Changing a nanobody against a phage head-tail adapter protein

The target is a phage head-tail adapter protein from Lachnospiraceae, or possibly one domain of it: MARKKQKSYSDGIAELYRKKDPESNVKSLDDLEYLGFLYYTEKSNRQQDVEFAQQLGTTLSLKIATPDDGNMDSSRNVVIGDTIYAIIYIDRSRAEQELYFYLEEVRKIE

Our starting nanobody, numbered sequentially along the chain like the target, is: EVQLVESGGGLVQAGGSLRLSCVASGITSSLDAAAWYRQPPGNERDWVATIRRKYLFYADSVKGRFTVSRDNAKNTLYLQMNSLEPEDTATYYCWDLLRPIWGQGTLVTVSS

Co-folded model of the target and the binder:
Amino acid sequence: MARKKQKSYSDGIAELYRKKDPESNVKSLDDLEYLGFLYYTEKSNRQQDVEFAQQLGTTLSLKIATPDDGNMDSSRNVVIGDTIYAIIYIDRSRAEQELYFYLEEVRKIE
Amino acid sequence: EVQLVESGGGLVQAGGSLRLSCVASGITSSLDAAAWYRQPPGNERDWVATIRRKYLFYADSVKGRFTVSRDNAKNTLYLQMNSLEPEDTATYYCWDLLRPIWGQGTLVTVSS
Repeated sequence: MARKKQKSYSDGIAELYRKKDPESNVKSLDDLEYLGFLYYTEKSNRQQDVEFAQQLGTTLSLKIATPDDGNMDSSRNVVIGDTIYAIIYIDRSRAEQELYFYLEEVRKIE
Repeated sequence: EVQLVESGGGLVQAGGSLRLSCVASGITSSLDAAAWYRQPPGNERDWVATIRRKYLFYADSVKGRFTVSRDNAKNTLYLQMNSLEPEDTATYYCWDLLRPIWGQGTLVTVSS
């Protein structure tokens, strides 16, 4: 019996946040509430992904994969390192049991 | 290599207070982004609080009772726990968000 490849999410920690006020712009971490973290691995942006973000009026800054733990709320923000990202879109792969976050840089943490 | 050491746990009666410490050691140690987690007996780890630079975040279950602070000179993170309840009984862990390193934990037991 062949074992499936074990997935690795070793690029670091992606922190999940929700907006305190859904209608306001995110200017700093004071506008957010911490929810937790996921391990992630960075993925290469496909040409289709870049074009999709442009059609939505956004810029794809980063694409990451995480384990599928049910975090499908694209109104949240993601923090990696010193950068706050907005979520453009979350794609779910049920076959791989993964989530793909398509992220646009908002600003750096001050 | 960077290590995290928690201390300050113990037995306390309900309504009491404890102050936990997390000391980071190592040449390049830093607690610029750190968190407290707790693991009740027989349960998964639950998030308690996070510090990111000057920004502080608390789980709903501890807001108003727990306070995180940091002493940069001692490279130490603190968790002040007030109005403790039996449900706060757990092993408390310090977590480094930028270098995902767990401490060994310190046990807090809150008796009725």

Every structure and every verdict on binding here comes from computation, with nothing measured by experiment.

We begin with the starting design as the current lead. When Phe57Ile is applied, predicted binding weakens sharply. The binder's Phe57, in CDR2, rests against the target's Tyr17, Leu29, Glu33 and Tyr34, and with isoleucine there the binder cannot be placed reliably. A short, branched side chain probably cannot cover the surface that a flat ring does.

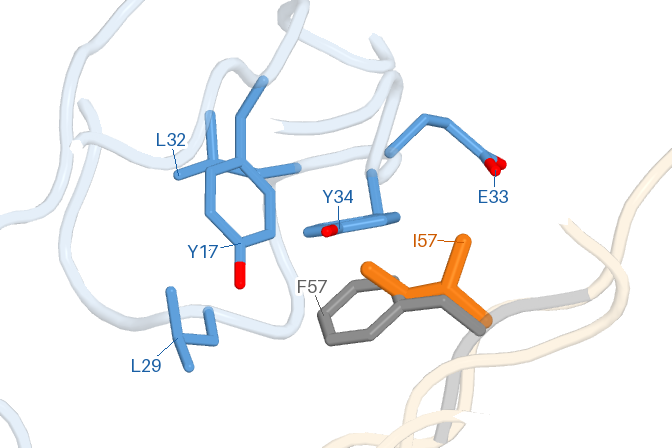
Phe57Ile, overlaid on the earlier pose near Tyr17, Leu29 and Tyr34, with the old side chain gray, the new one orange and target residues blue. These views use one predicted model apiece and draw its polar contacts as dashes; the text counts only contacts that most of the models share.

Here's what Arg52Leu + Arg53His does in round two: it greatly lowers predicted affinity. In CDR2, Arg52 forms salt bridges with the target's Glu15 and Asp82, touches Leu29 and hydrogen-bonds to the backbone of Gly81. Its neighbor Arg53 pairs with the target's Asp82 and lies against Ile109. The variant has no dependable binding mode. Losing positive charge beside acidic residues is a likely cause, though we cannot divide the blame.

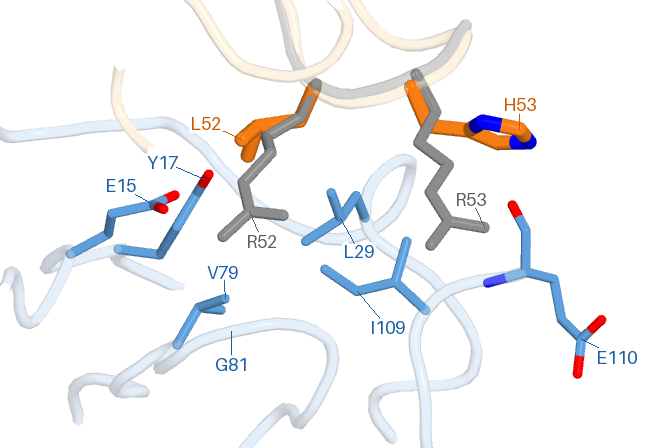
Arg52Leu + Arg53His, overlaid on the earlier pose near the target's Glu15, Gly81 and Ile109.

Round three assesses Arg53Ser, and its predicted binding is far weaker than the current lead's. Again no convincing complex emerges, and this time Arg53 is the only residue changed. Serine is short and neutral, so it presumably can neither pair with the target's Asp82 nor reach Ile109.

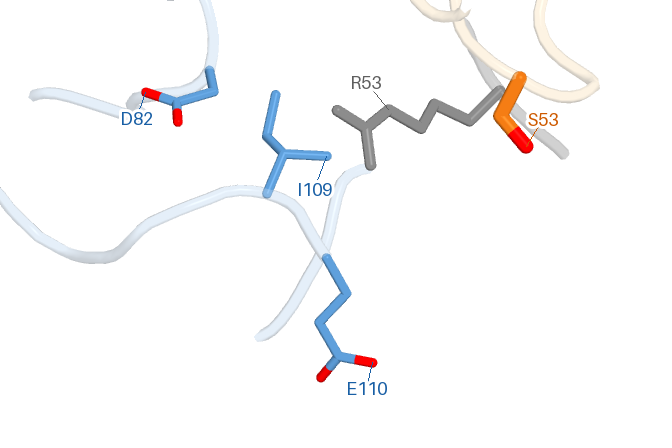
Arg53Ser with the target's Asp82, Ile109 and Glu110.

Note that Leu97Phe, in round four, is expected to leave the complex about as strong as before. In CDR3, Leu97 touches the target's Ile13, whereas the larger ring meets Glu15 and Tyr34. Meanwhile, the binder's framework residue Tyr37 loses contact with the target's Phe37. It looks like an even trade, and we keep the starting design.

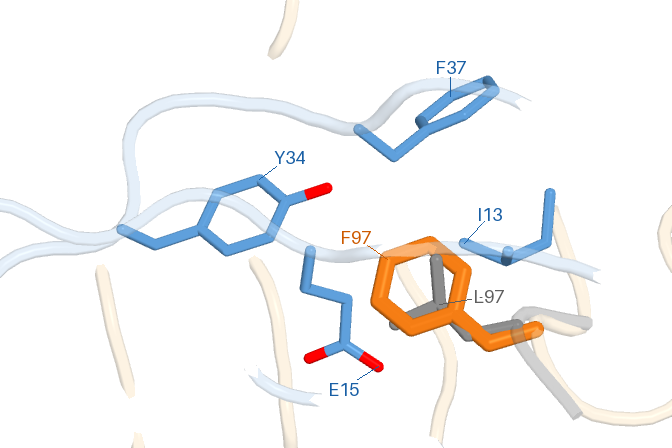
Leu97Phe with the target's Ile13, Glu15, Tyr34 and Phe37.

Against the target, round five's Tyr55Glu + Leu97Ile is predicted to perform far worse than the current lead. Tyr55, in CDR2, lies across the target's Ser28, Leu29 and Asp30, at a helix and its adjoining loop. The variant's position on the target is uncertain. Glutamate removes a ring and could bring negative charge near Asp30, but the change facing the target's Ile13 may also contribute.

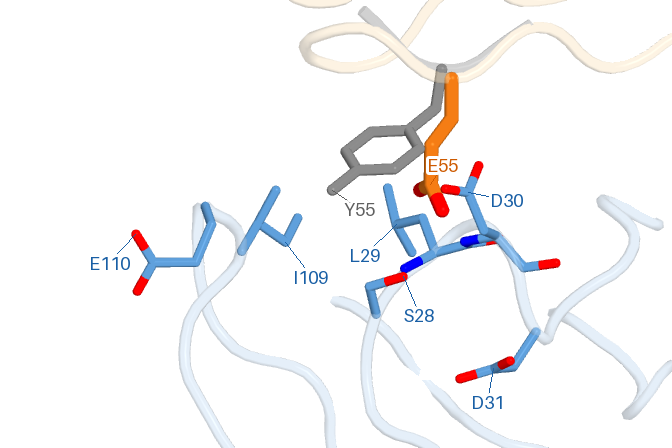
Tyr55Glu, overlaid on the earlier pose near the target's Ser28, Leu29 and Asp30.

When Tyr55Arg + Leu97Arg is applied in round six, modelled binding should weaken greatly. Neither arginine can be assigned reliable contacts. Although the target has acidic residues nearby, Tyr55 and Leu97 were touching its hydrophobic Leu29 and Ile13, respectively, and charged groups may be poor replacements at either spot.

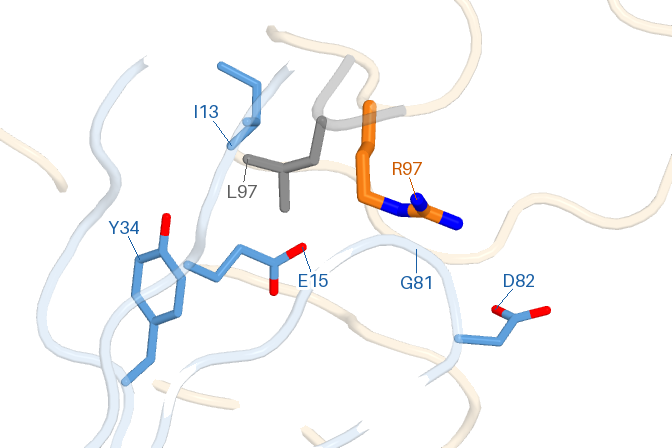
Leu97Arg, overlaid on the earlier pose near the target's Ile13, Glu15 and Tyr34.

Here's what Phe57Tyr does in round seven: it cuts predicted affinity steeply. The ring survives and only a hydroxyl is added, yet we lose any trustworthy picture of the complex. Perhaps the site formed by the target's Tyr17, Leu29, Glu33 and Tyr34 has no room for that hydroxyl, or no partner to compensate for burying it.

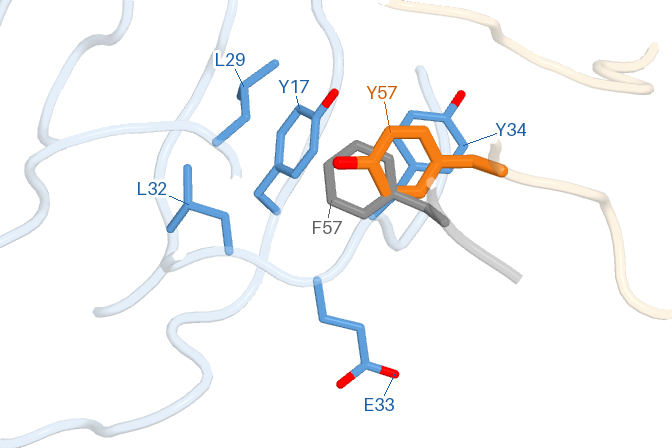
Phe57Tyr with the target's Tyr17, Leu29, Glu33 and Tyr34.

In round eight we assess Thr50Leu + Leu97Ile, whose predicted binding is stronger than the current lead's. Position 50, in CDR2, still touches the target's Tyr34, now with a larger, nonpolar side chain that plausibly suits the ring better. Ile97 keeps the contact with the target's Ile13 and adds Glu15, while the binder's Trp95 lets go of the target's Tyr39. We cannot credit either change alone, and both go forward as the new lead. Their success does cast more suspicion on Tyr55Glu in round five.

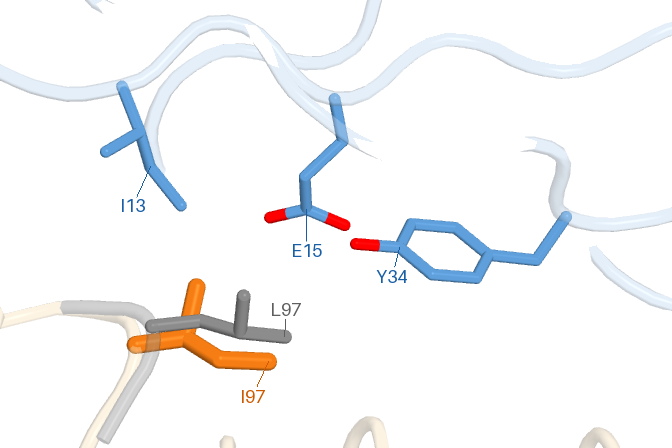
Leu97Ile with the target's Ile13, Glu15 and Tyr34.

Note that Phe57Val, in round nine, is expected to weaken this new complex severely. The binder no longer settles into a credible position. Valine is smaller even than isoleucine, and probably cannot span the distance between the target's Tyr17, Leu29 and Tyr34.

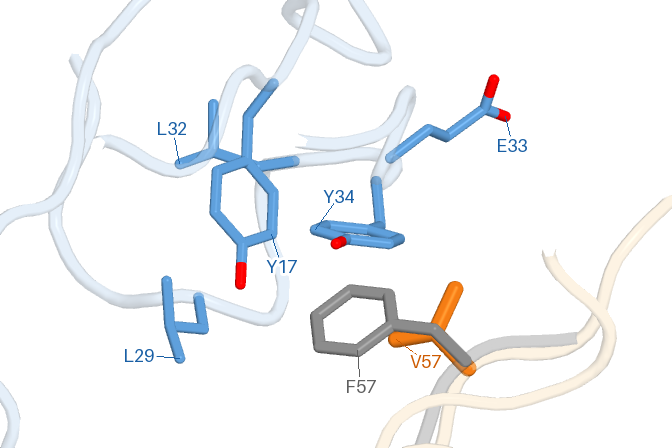
Phe57Val, overlaid on the earlier pose near the target's Tyr17, Leu29 and Tyr34.

Against the target, round ten's Phe57Leu falls far below the current lead in predicted binding. Here we can see the contacts. Where phenylalanine sat firmly, leucine only grazes the target's Tyr17, Leu32 and Tyr34, and the binder's Arg53 loses a hydrogen bond to the target's Ile109 backbone. Being hydrophobic is apparently not enough without the right shape.

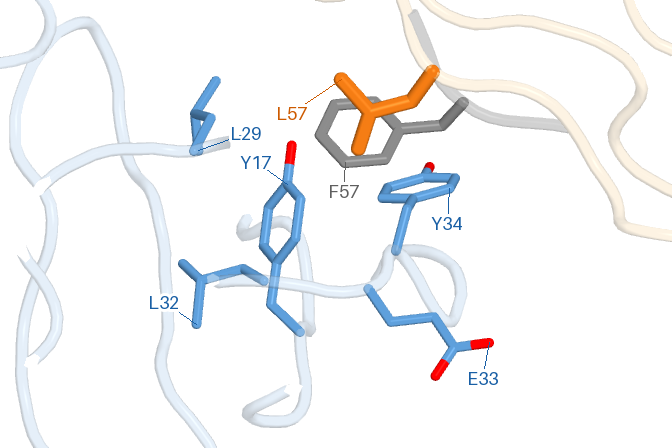
Leu57, from the change Phe57Leu, with the target's Tyr17, Leu32 and Tyr34.

When Leu50Thr + Ile97Lys is applied in round eleven, predicted binding drops a long way. Thr50 still touches the target's Tyr34. Lys97 gains a salt bridge to the target's Glu15 and a hydrogen bond to Tyr34, but gives up Ile13, and the binder's Arg53 slips off the target's Ile109. New polar bonds must repay the cost of shedding water, and these may not make up for lost hydrophobic contact. The return to threonine could matter too.

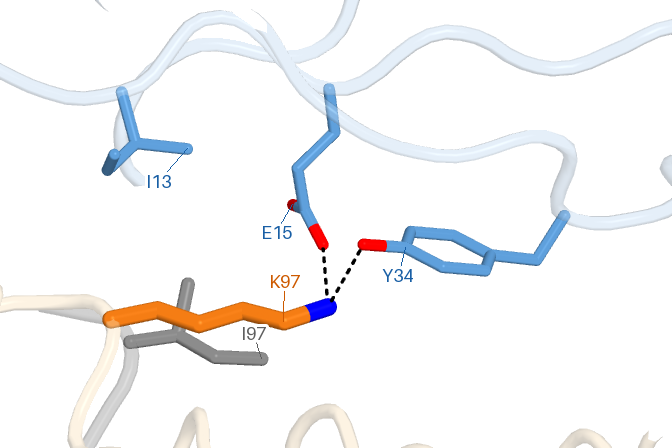
Ile97Lys with the target's Ile13, Glu15 and Tyr34.

Here's what Arg52Val does in round twelve: it lowers predicted affinity drastically, leaving no reliable complex. This time Arg52 is changed alone. Valine cannot form the salt bridges to the target's Glu15 and Asp82, or the side-chain hydrogen bond to its Gly81 backbone, which suggests that those interactions anchor CDR2.

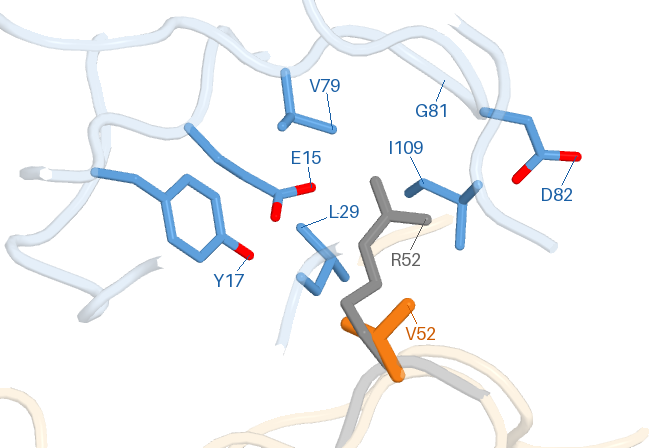
Arg52Val, overlaid on the earlier pose near the target's Glu15, Gly81 and Asp82.

Round thirteen assesses Arg52Asn, and its modelled binding is much weaker than the current lead's. The binder's placement is again unresolved. Asparagine can donate hydrogen bonds, but it is short and uncharged, so the target's Glu15 and Asp82 seem to call for arginine's reach and charge as well as its polarity.

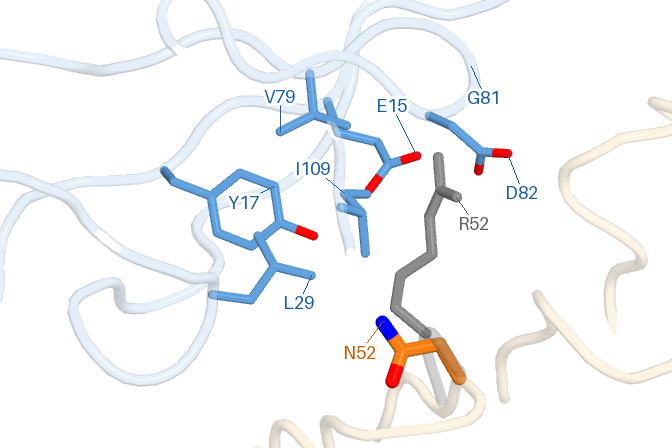
Arg52Asn, overlaid on the earlier pose near the target's Glu15, Gly81 and Asp82.

Note that Leu50Pro + Arg52His, in round fourteen, is expected to weaken the complex greatly. No believable arrangement is found. Histidine is shorter than arginine and mostly neutral, fitting the pattern at position 52. Proline also removes the leucine beside the target's Tyr34 and could distort the binder's backbone, so either change might be enough.

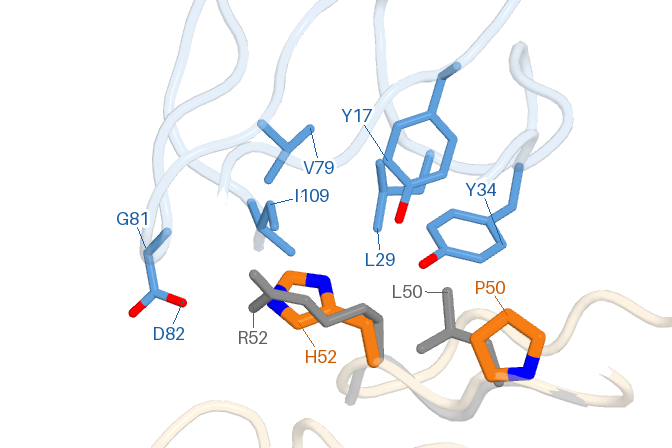
Leu50Pro + Arg52His, overlaid on the earlier pose near the target's Tyr34, Gly81 and Asp82.

Against the target, round fifteen's Pro100Ile is predicted to perform better than the current lead. In CDR3, Pro100 was touching the target's Tyr39, while Ile100 lies against Gly12 and Ile13 on a target strand. The binder's Ile97 now only brushes the target's Ile13 and Glu15. Glycine has no side chain, so isoleucine may nestle close to the strand, and removing proline may help the loop adjust. We carry Ile100 forward in the new lead.

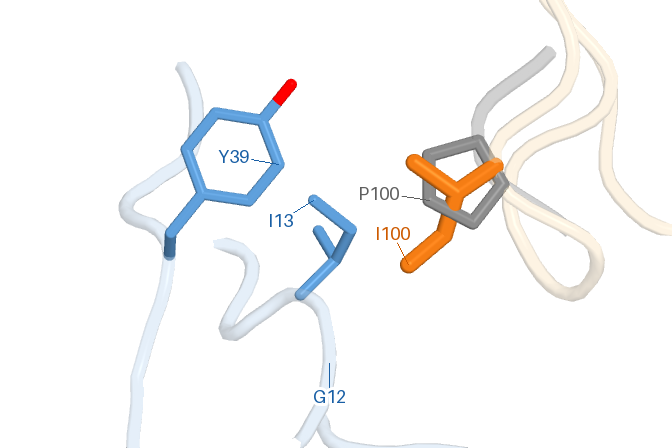
Pro100Ile with the target's Gly12, Ile13 and Tyr39.

When Leu50Thr + Ile97Leu is applied in round sixteen, predicted binding weakens substantially. This undoes round eight while keeping Ile100. Leu97 actually makes fuller contact with the target's Ile13 and Glu15 than Ile97 did. But Thr50 hardly reaches the target's Tyr34, and the binder's Tyr37 loses its hydrogen bond to that same residue. That points toward position 50, although the paired changes cannot establish it.

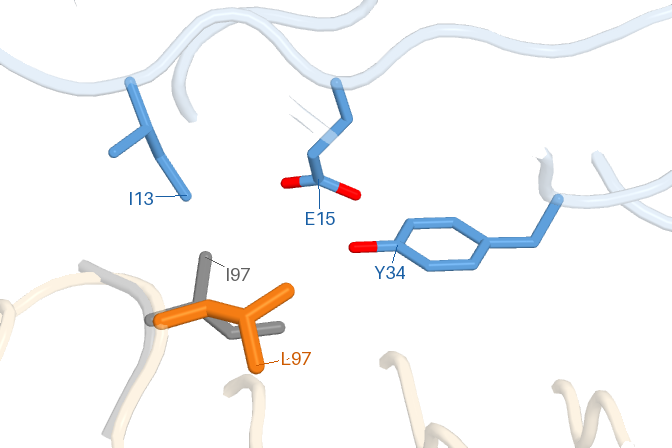
Ile97Leu with the target's Ile13, Glu15 and Tyr34.

Here's what Phe57Val does in round seventeen, now alongside Ile100: it again lowers predicted affinity sharply. Valine keeps contact with the target's Tyr34 but loses Tyr17, Leu29 and Glu33. In CDR3, Ile97 takes over the target's Ile13 from Ile100, hinting that a gap in CDR2 can shift how the rest of the binder sits.

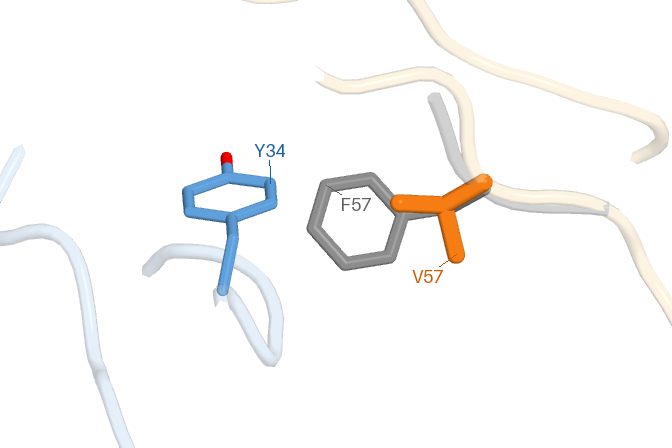
Phe57Val beside the target's Tyr34, with the old binder overlaid on the new pose.

In round eighteen we assess Ile100Phe, whose predicted binding is weaker than the current lead's. Phenylalanine touches the target's Gly12 and Ile13, just as isoleucine did, so the contacts do not explain the decline. A compact, branched side chain may simply fit this strand better.

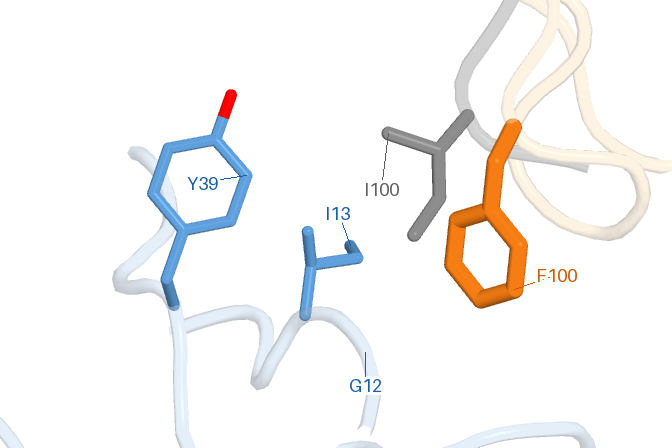
Ile100Phe with the target's Gly12, Ile13 and Tyr39.

Note that Phe57Ile, applied to the current lead in round nineteen, is expected to weaken the complex a great deal. Isoleucine merely skims the target's Tyr17, Leu29 and Tyr34. The binder's Ile100 picks up the target's Tyr39, while its Tyr37 parts from the target's Phe37. The rearrangement apparently cannot replace what the ring provided.

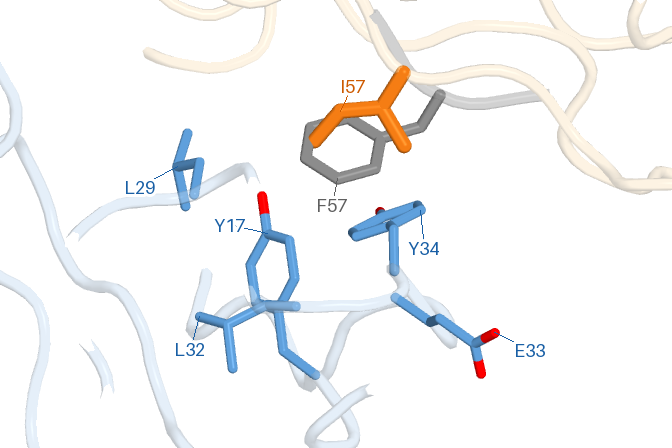
Phe57Ile with the target's Tyr17, Leu29 and Tyr34.

The best design overall is therefore the one from round fifteen, carrying Thr50Leu + Leu97Ile + Pro100Ile. Its interface is modelled with confidence, and it is predicted to bind far better than the starting nanobody.

Here is its sequence: EVQLVESGGGLVQAGGSLRLSCVASGITSSLDAAAWYRQPPGNERDWVALIRRKYLFYADSVKGRFTVSRDNAKNTLYLQMNSLEPEDTATYYCWDILRIIWGQGTLVTVSS

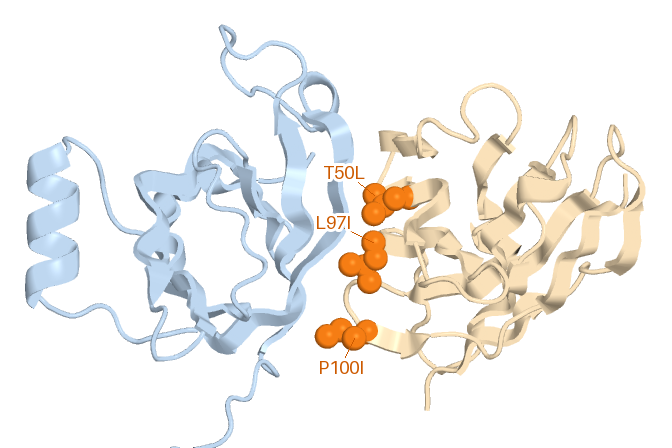
The final complex, with the target pale blue, the binder pale orange and the side chains changed from the start as orange spheres.

So what does this target want from a binder? The predictions favor, above all, keeping the core of CDR2. Phe57 supplies a flat, nonpolar ring against the target's Tyr17, Leu29, Glu33 and Tyr34. Arg52 and Arg53 supply long, positive side chains: in the final model, the first engages the target's Glu15 and Gly81 backbone, and the second pairs with Asp82. Tyr55, covering the target's Ser28, Leu29, Asp30 and Ile109, is also worth keeping, though it was never changed alone.

Around that core, the predictions favor well-fitted hydrophobic side chains. The binder's Leu50 joins framework residues Tyr37 and Trp47 around the target's Tyr34. In CDR3, Ile100 covers the target's Gly12 and Ile13, while Trp95 meets Ile13 and Phe37. Position 97 seems more tolerant among nonpolar residues, and Leu50 and Ile97 are supported only as a pair.

The predictions argue against smaller aliphatic residues or tyrosine at binder position 57, shorter, neutral replacements for either arginine, and proline or phenylalanine in place of Ile100. With less certainty, since those changes came in pairs, they also discourage charged residues at 55 and 97, even where a new salt bridge appears.